# Design review: a minibinder against a ricin B lectin domain

The site on this ricin B lectin domain-containing protein from Fibularhizoctonia psychrophila posed the problem of gripping a surface made mostly of loops. Glycines, amides and carboxylates were interspersed with a few nonpolar side chains, so a binder had to compete with water for many of its contacts. All structures and binding effects described here were computed rather than measured, and may be mistaken.

Target sequence: MADITSGIVVTLVNVHFKGQHVDLQGANSTGNIQGHEGNGTAAQKWSFQSQGHGQYKVKSSISETFVYLGGGLQPGEGLTGDVQATLFGIEKISTHTVQITAGEHLAWTLDDKNAQIGVGEKNHSDVQFWTWAPA

Starting binder, 70 residues: SSAVYEAYRELLERLGLETPAELAEFHREMRQTRGPIRERLAAERDPERAARILVEHVREYLPRFARRLQ

Predicted structure:
Amino acid sequence: MADITSGIVVTLVNVHFKGQHVDLQGANSTGNIQGHEGNGTAAQKWSFQSQGHGQYKVKSSISETFVYLGGGLQPGEGLTGDVQATLFGIEKISTHTVQITAGEHLAWTLDDKNAQIGVGEKNHSDVQFWTWAPA
Amino acid sequence: SSAVYEAYRELLERLGLETPAELAEFHREMRQTRGPIRERLAAERDPERAARILVEHVREYLPRFARRLQ
């Protein structure tokens, strides 16, 4: 069975804010990456490209860009699309649910519906958990 | 770095943000305004100095949140 770490194209949905997909706002190569209701488009489809040592680049299916933290690994920094890629880790929470980590202390965090996704202190809150499915 | 992480956690505790909407708004404003301090924070190794940089920034650029630091 293919897994998120195998490089397949997936959708990612926030566990806490149900129905909120990881979405590249517009087709903008430097656009915000936000929570958004599902719409079946390539803007909500992602692949995790292994770089070794449990680290991944996260590639958008709509553009040849990656998830990026322009301000580096600082709490509260927002995810954007960019030709540059930040490296992320994956911690499996359950079979189809992951926490996506940045460095030792941070994880992808959705603070509210439709908000830009950022990184926050890694914890066990389901605002930091993402259900993936093959797209 | 560990110093910036510790300072940020302390800042959030002092701010006492109560709702997801408040937290989202705080993060949005920080992202929009912190350009001038980004490099200073990235270079900082002392949590106390990092905390002063963050507090100063909130007071200068995020006045609606600054009142929570009193």

The binder met the target with two helices. On helix 1, Y5 lay against the target's H105 and E121, Y8 rested on P75, and R9 formed a salt bridge with E121. On helix 2, binder residues P20, L23 and H27 faced the target's D111–D112 loop, while R31, R34 and R38 followed the target loop running from G71 to G78. Each step made a mutation in the incumbent, the best design up to that point.

## The contacts around target Q74 and P75

The first step was A42T, on helix 2, where the alanine only grazed the target's Q74. Due to this mutation, the predicted interaction was greatly reinforced, and the variant became the incumbent. T42 hydrogen-bonded to Q74, suggesting that its hydroxyl gave the glutamine a partner that a methyl group could not. Binder Y5 also gave up its contacts with target E121 and gained a hydrogen bond to the backbone of L73, so the benefit may not have been purely local.

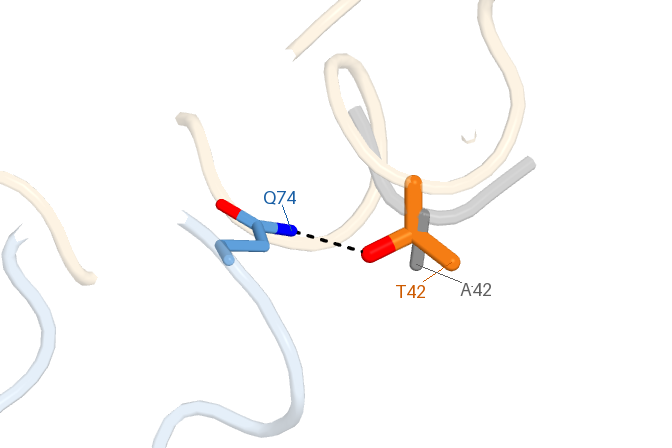
A42T beside target Q74, with the old side chain in gray, the new one in orange and the target residue in blue. In every panel, a dashed line is a polar contact in that particular model; the text follows the consensus of the predictions, so the two can differ.

With T42 carried forward, V4S replaced a helix 1 valine that brushed the target's P75. Compared with the incumbent, it was predicted to reduce affinity sharply. S4 made no lasting contact with the target, although binder H27 settled against target G76. A small polar group was probably a poor substitute for valine beside the nonpolar proline ring.

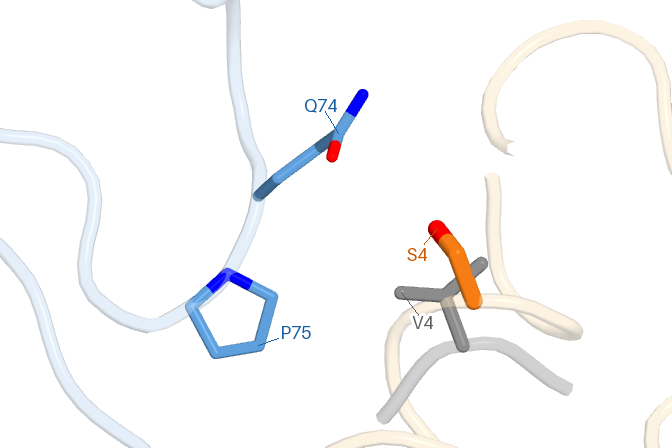
V4S shown with target residues Q74 and P75.

V4L put a larger hydrocarbon in place of the same light contact with P75. For the binder carrying it, modelled association was strongly disfavored relative to the incumbent. No reliable bound arrangement emerged. Together with the serine result, this suggested that valine's compact shape mattered as well as its nonpolar character.

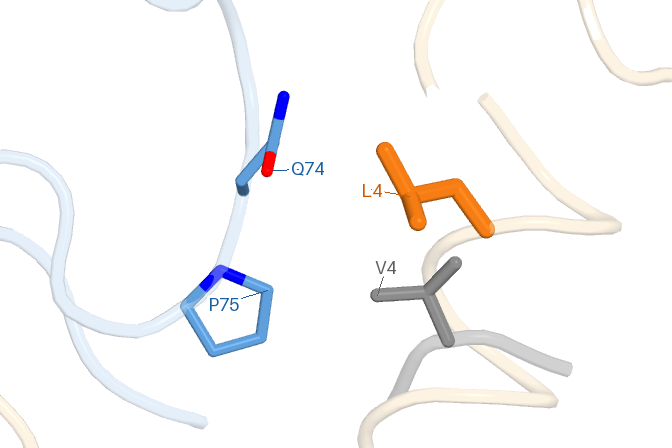
V4L shown with target residues Q74 and P75.

## Helix 2 opposite target E77 and D111

R34Y changed a helix 2 arginine that hydrogen-bonded to the target's P75 backbone and lay against E77, forming a salt bridge with it. Predicted affinity for the variant went down steeply. The binder could no longer be placed with confidence, plausibly because a neutral tyrosine could not supply the charge that had paired with E77.

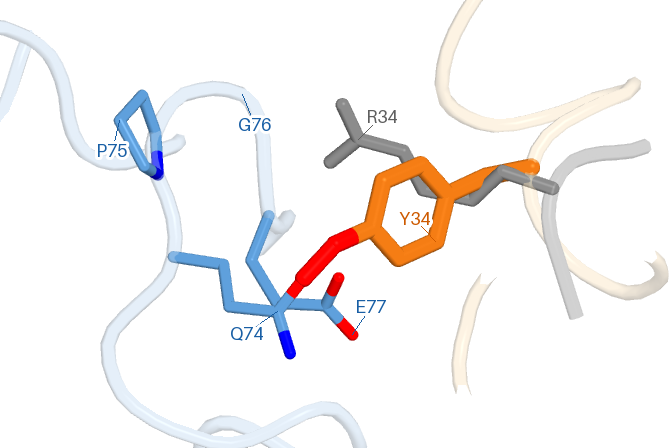
R34Y beside the target loop from Q74 to E77.

R34F exchanged the same arginine, the partner of target P75 and E77, for a plain aromatic ring. Due to this mutation, the computed interaction was severely undermined, and its geometry was uncertain. Phenylalanine's side chain has neither a charge nor a hydrogen-bond donor, and bulk alone apparently could not stand in for them.

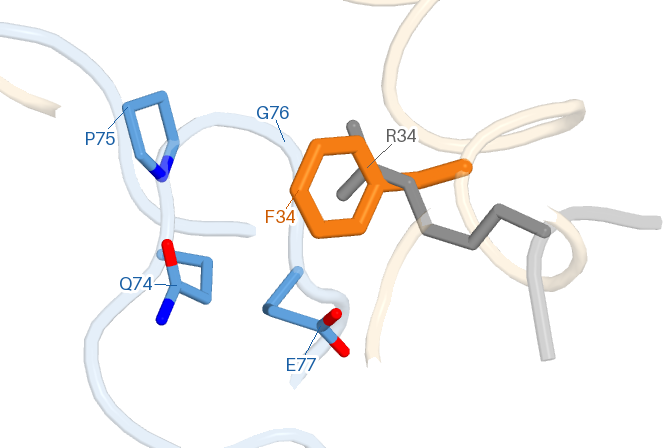
R34F beside the target loop from Q74 to E77.

Earlier in helix 2, L23R replaced a leucine that rested against the target's D111. It was predicted to reduce affinity greatly compared with the incumbent. The prediction gave no dependable complex, and thus no evidence of a new salt bridge. Despite its complementary charge, the longer arginine may have fitted poorly into the space that leucine had filled.

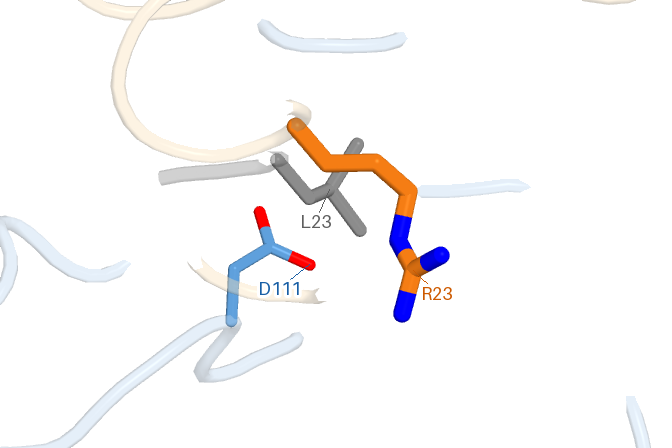
L23R shown with target residue D111.

## Both helices along the target's G71–G78 loop

V4K placed a long, charged side chain on helix 1, where valine had lightly touched target P75. For this binder, modelled association was heavily disfavored relative to the incumbent, with no clear binding mode. Serine, leucine and lysine all pointed to a preference for a compact nonpolar residue, though so slight a contact did not explain the size of the losses.

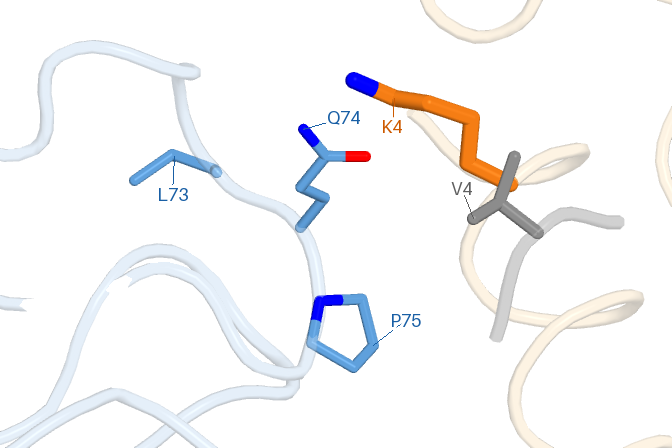
V4K shown with target residues L73, Q74 and P75.

R38Y altered a helix 2 arginine that leaned on the target's G71, formed a salt bridge with E77 and hydrogen-bonded through its own backbone to Q74. Predicted affinity fell sharply, and the variant found no well-defined position on the target. Tyrosine could in principle have kept the backbone bond, so the missing arginine side chain was the likelier cause.

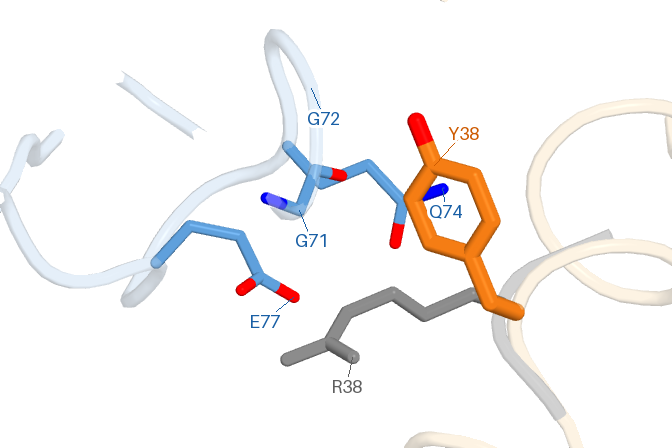
R38Y, laid onto the earlier design's pose, with target residues G71, G72, Q74 and E77.

R38K put a different positive side chain at the position that contacted target G71, Q74 and E77. Due to the exchange, the predicted interaction was greatly weakened. The lysine's contacts could not be established, but charge alone appeared insufficient. Arginine reaches farther, and its flat guanidinium group can engage both oxygens of a carboxylate in a geometry that lysine cannot copy.

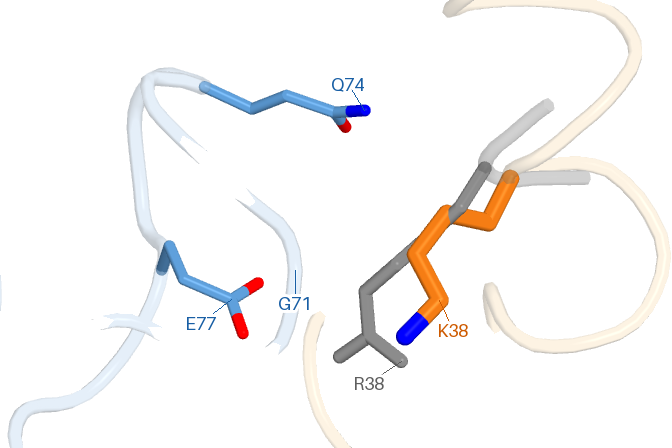
R38K shown with target residues G71, Q74 and E77.

R34D reversed the charge of the residue that held the target's P75 backbone and E77 side chain. Compared with the incumbent, it was expected to reduce affinity by a wide margin. No trustworthy placement was found. Like the aromatic replacements, aspartate lacked the means to form the salt bridge, and repulsion from E77 may have added to the cost.

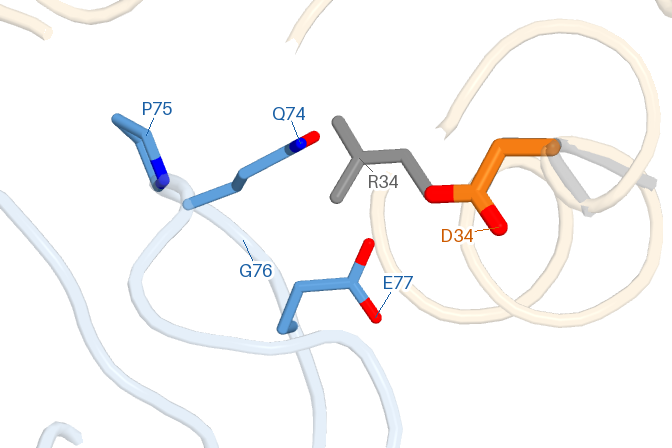
R34D, laid onto the earlier design's pose, with target residues Q74 to E77.

Farther along helix 2, L41F enlarged a leucine that made only glancing contact with target Q74. For the binder carrying it, computed association was strongly disfavored relative to the incumbent. The bound arrangement was unresolved, and the original contact offered little explanation, although a rigid ring might have crowded its neighbors.

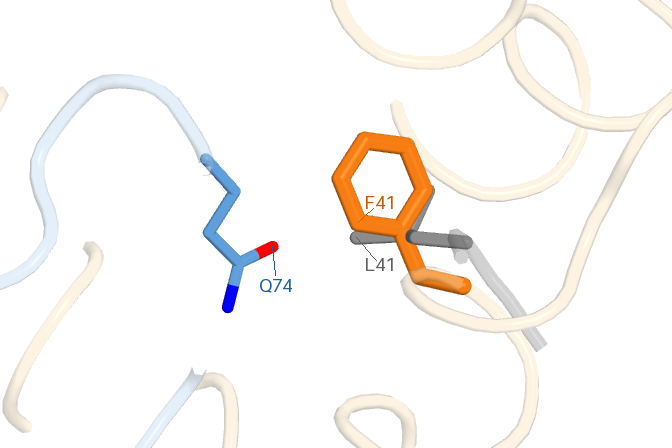
L41F shown with target residue Q74.

L41E introduced a carboxylate at the same position, on the fringe of target Q74. Predicted affinity dropped far below the incumbent's, again without a settled complex. Since aromatic and acidic replacements fared alike, leucine may have served to support the binder's own helical structure, a role that its target contacts would not reveal.

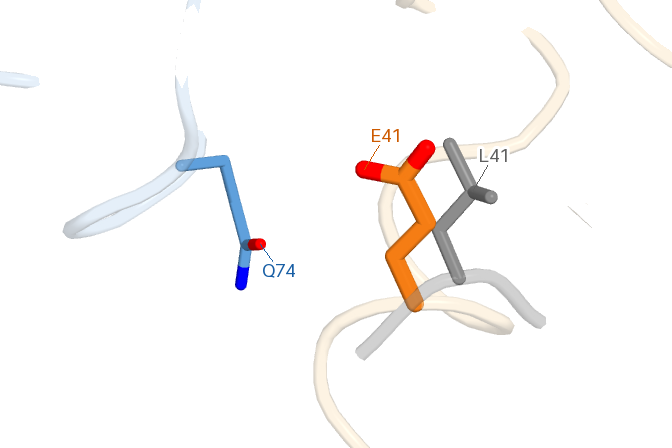
L41E shown with target residue Q74.

R31Q shortened and neutralized a helix 2 arginine that hydrogen-bonded to the target's G76 backbone and lay across E77, G78 and Q116. Due to this mutation, the modelled interaction was badly undermined, and the binder's position became uncertain. Glutamine can donate hydrogen bonds, but it probably lacked the reach and charge that suited arginine to this stretch.

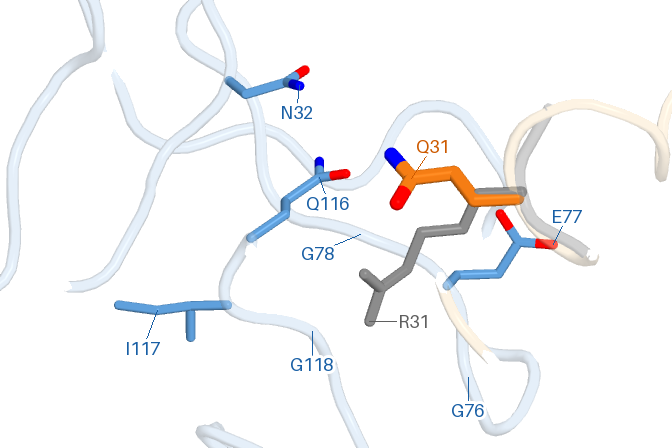
R31Q, laid onto the earlier design's pose, with target residues including G76, E77, G78 and Q116.

On helix 1, Y8F removed the hydroxyl from a tyrosine that sat against target P75. The mutation was predicted to reduce affinity greatly compared with the incumbent, and it yielded no reliable binding geometry. The result implicated the hydroxyl, but no hydrogen bond from Y8 to the target had been seen, so the contacts left the loss unexplained.

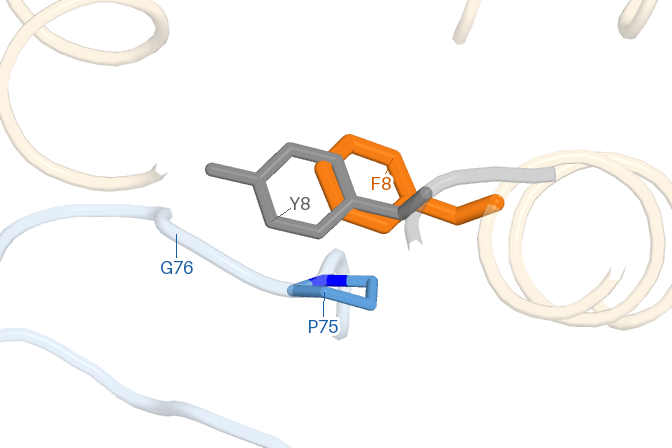
Y8F shown with target residues P75 and G76.

Y8M replaced that tyrosine on target P75 with a flexible thioether chain. For this binder, predicted association was disfavored relative to the incumbent, though less severely than with Y8F. The binder shifted, bringing M8 against target Q74 and P75, V4 against Q74, and L12 against P75. Binder Y5 traded its hydrogen bond to the L73 backbone for one to E121, while R9 lost its salt bridge with E121 and P20 lost contact with target F17. The new packing apparently did not repay those losses, and tyrosine may have helped to set the binder's orientation.

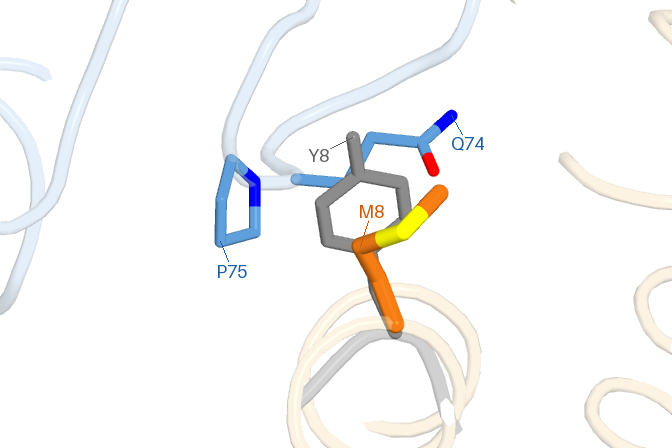
Y8M, with the old binder laid onto the new pose, beside target Q74 and P75.

## Helix 2 from target D112 to E77

Near the start of helix 2, A21V added branching to an alanine that just reached the target's D112. Predicted affinity for the variant went down steeply, and its contacts could not be assigned with confidence. Valine's greater bulk or lower helix propensity may have been responsible, as the marginal contact itself explained little.

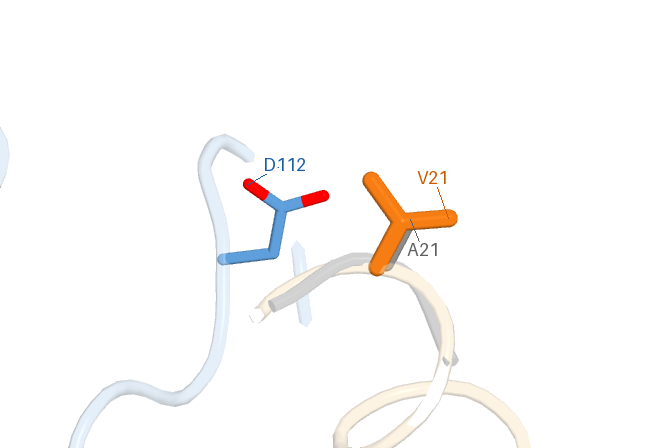
A21V, laid onto the earlier design's pose, with target residue D112.

R38L substituted a hydrocarbon for the arginine that met target G71, Q74 and E77. Due to this mutation, the computed interaction was severely weakened, leaving no convincing complex. Leucine could not form the salt bridge. Taken with tyrosine and lysine, it suggested that the position needed arginine's combination of length, charge and hydrogen-bonding geometry.

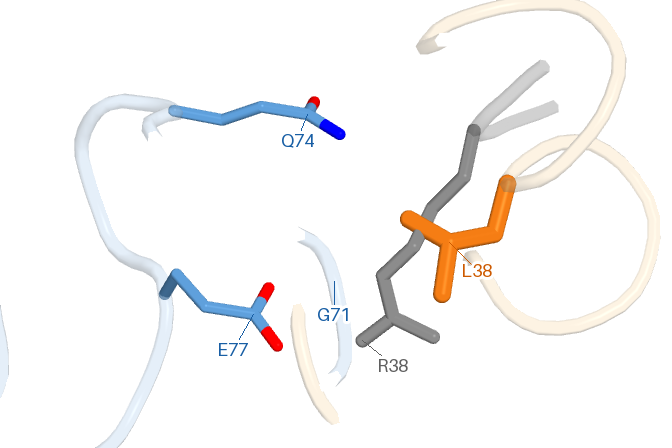
R38L shown with target residues G71, Q74 and E77.

P20R replaced the proline near the beginning of helix 2, which in the incumbent rested against the target's F17 and D112. Compared with the incumbent, it was predicted to enhance affinity greatly, and it was kept. R20 retained those contacts and also lay against target D111. Elsewhere, binder V4 closed onto target P75, and Y8 and H27 onto G76. A long, positive side chain plausibly suited this acidic loop, although no salt bridge was seen, and the closer fit elsewhere may have contributed.

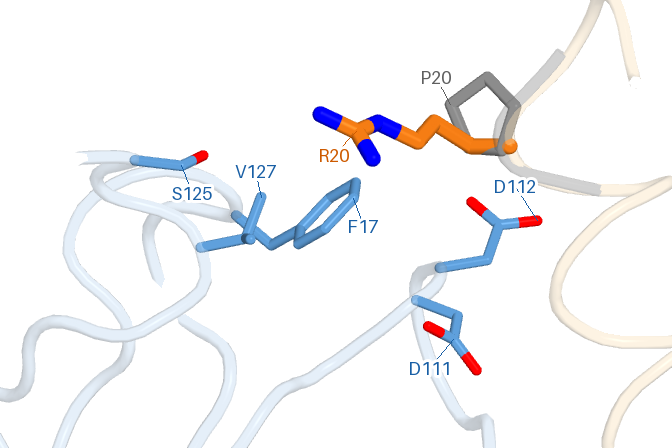
P20R shown with target residues F17, D111, D112, S125 and V127.

## The whole interface

The best design carried A42T and P20R. It was predicted to bind far better than the starting design, and its interface was modelled with confidence.

Final sequence: SSAVYEAYRELLERLGLETRAELAEFHREMRQTRGPIRERLTAERDPERAARILVEHVREYLPRFARRLQ

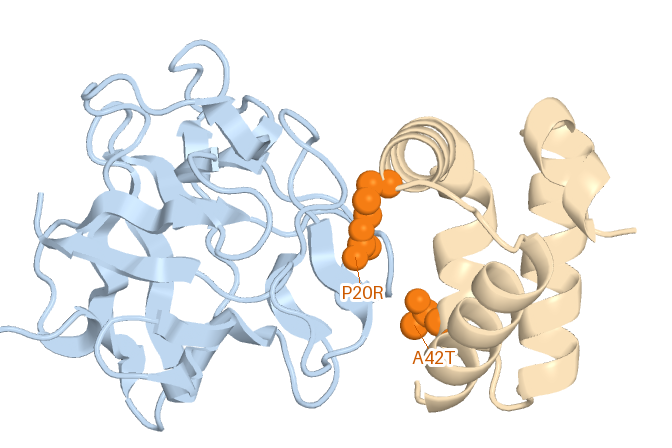
The final complex, with the target in pale blue, the binder in pale orange and the side chains changed by A42T and P20R as orange spheres.

The predictions favored a row of arginines at binder positions 31, 34 and 38 along the target's G71–G78 loop. R34 and R38 formed salt bridges with E77, while R31 and R34 hydrogen-bonded to the target's backbone. On either side of that row, they favored a small hydrogen-bonding threonine at 42, facing target Q74, and a long arginine at 20, against F17, D111 and D112.

On helix 1, the preferred residues were a compact valine at 4 and a tyrosine at 8, both against target P75. Binder Y5 also packed against P75, H105 and L106, R9 paired with E121, and H27 hydrogen-bonded to D111, but these positions were never varied, so their preferences remained unknown.

The predictions disfavored every replacement tried in the arginine row, even lysine at 38, and also disfavored exchanging the packing leucine at 23 for arginine. Light contact did not make a position free to change: position 42 gained, but V4, A21 and L41 tolerated none of the mutations tried. Overall, the predictions favored keeping the arginine row and the existing nonpolar residues at 4, 21, 23 and 41, while adding polar side chains at the two ends of helix 2's contact surface.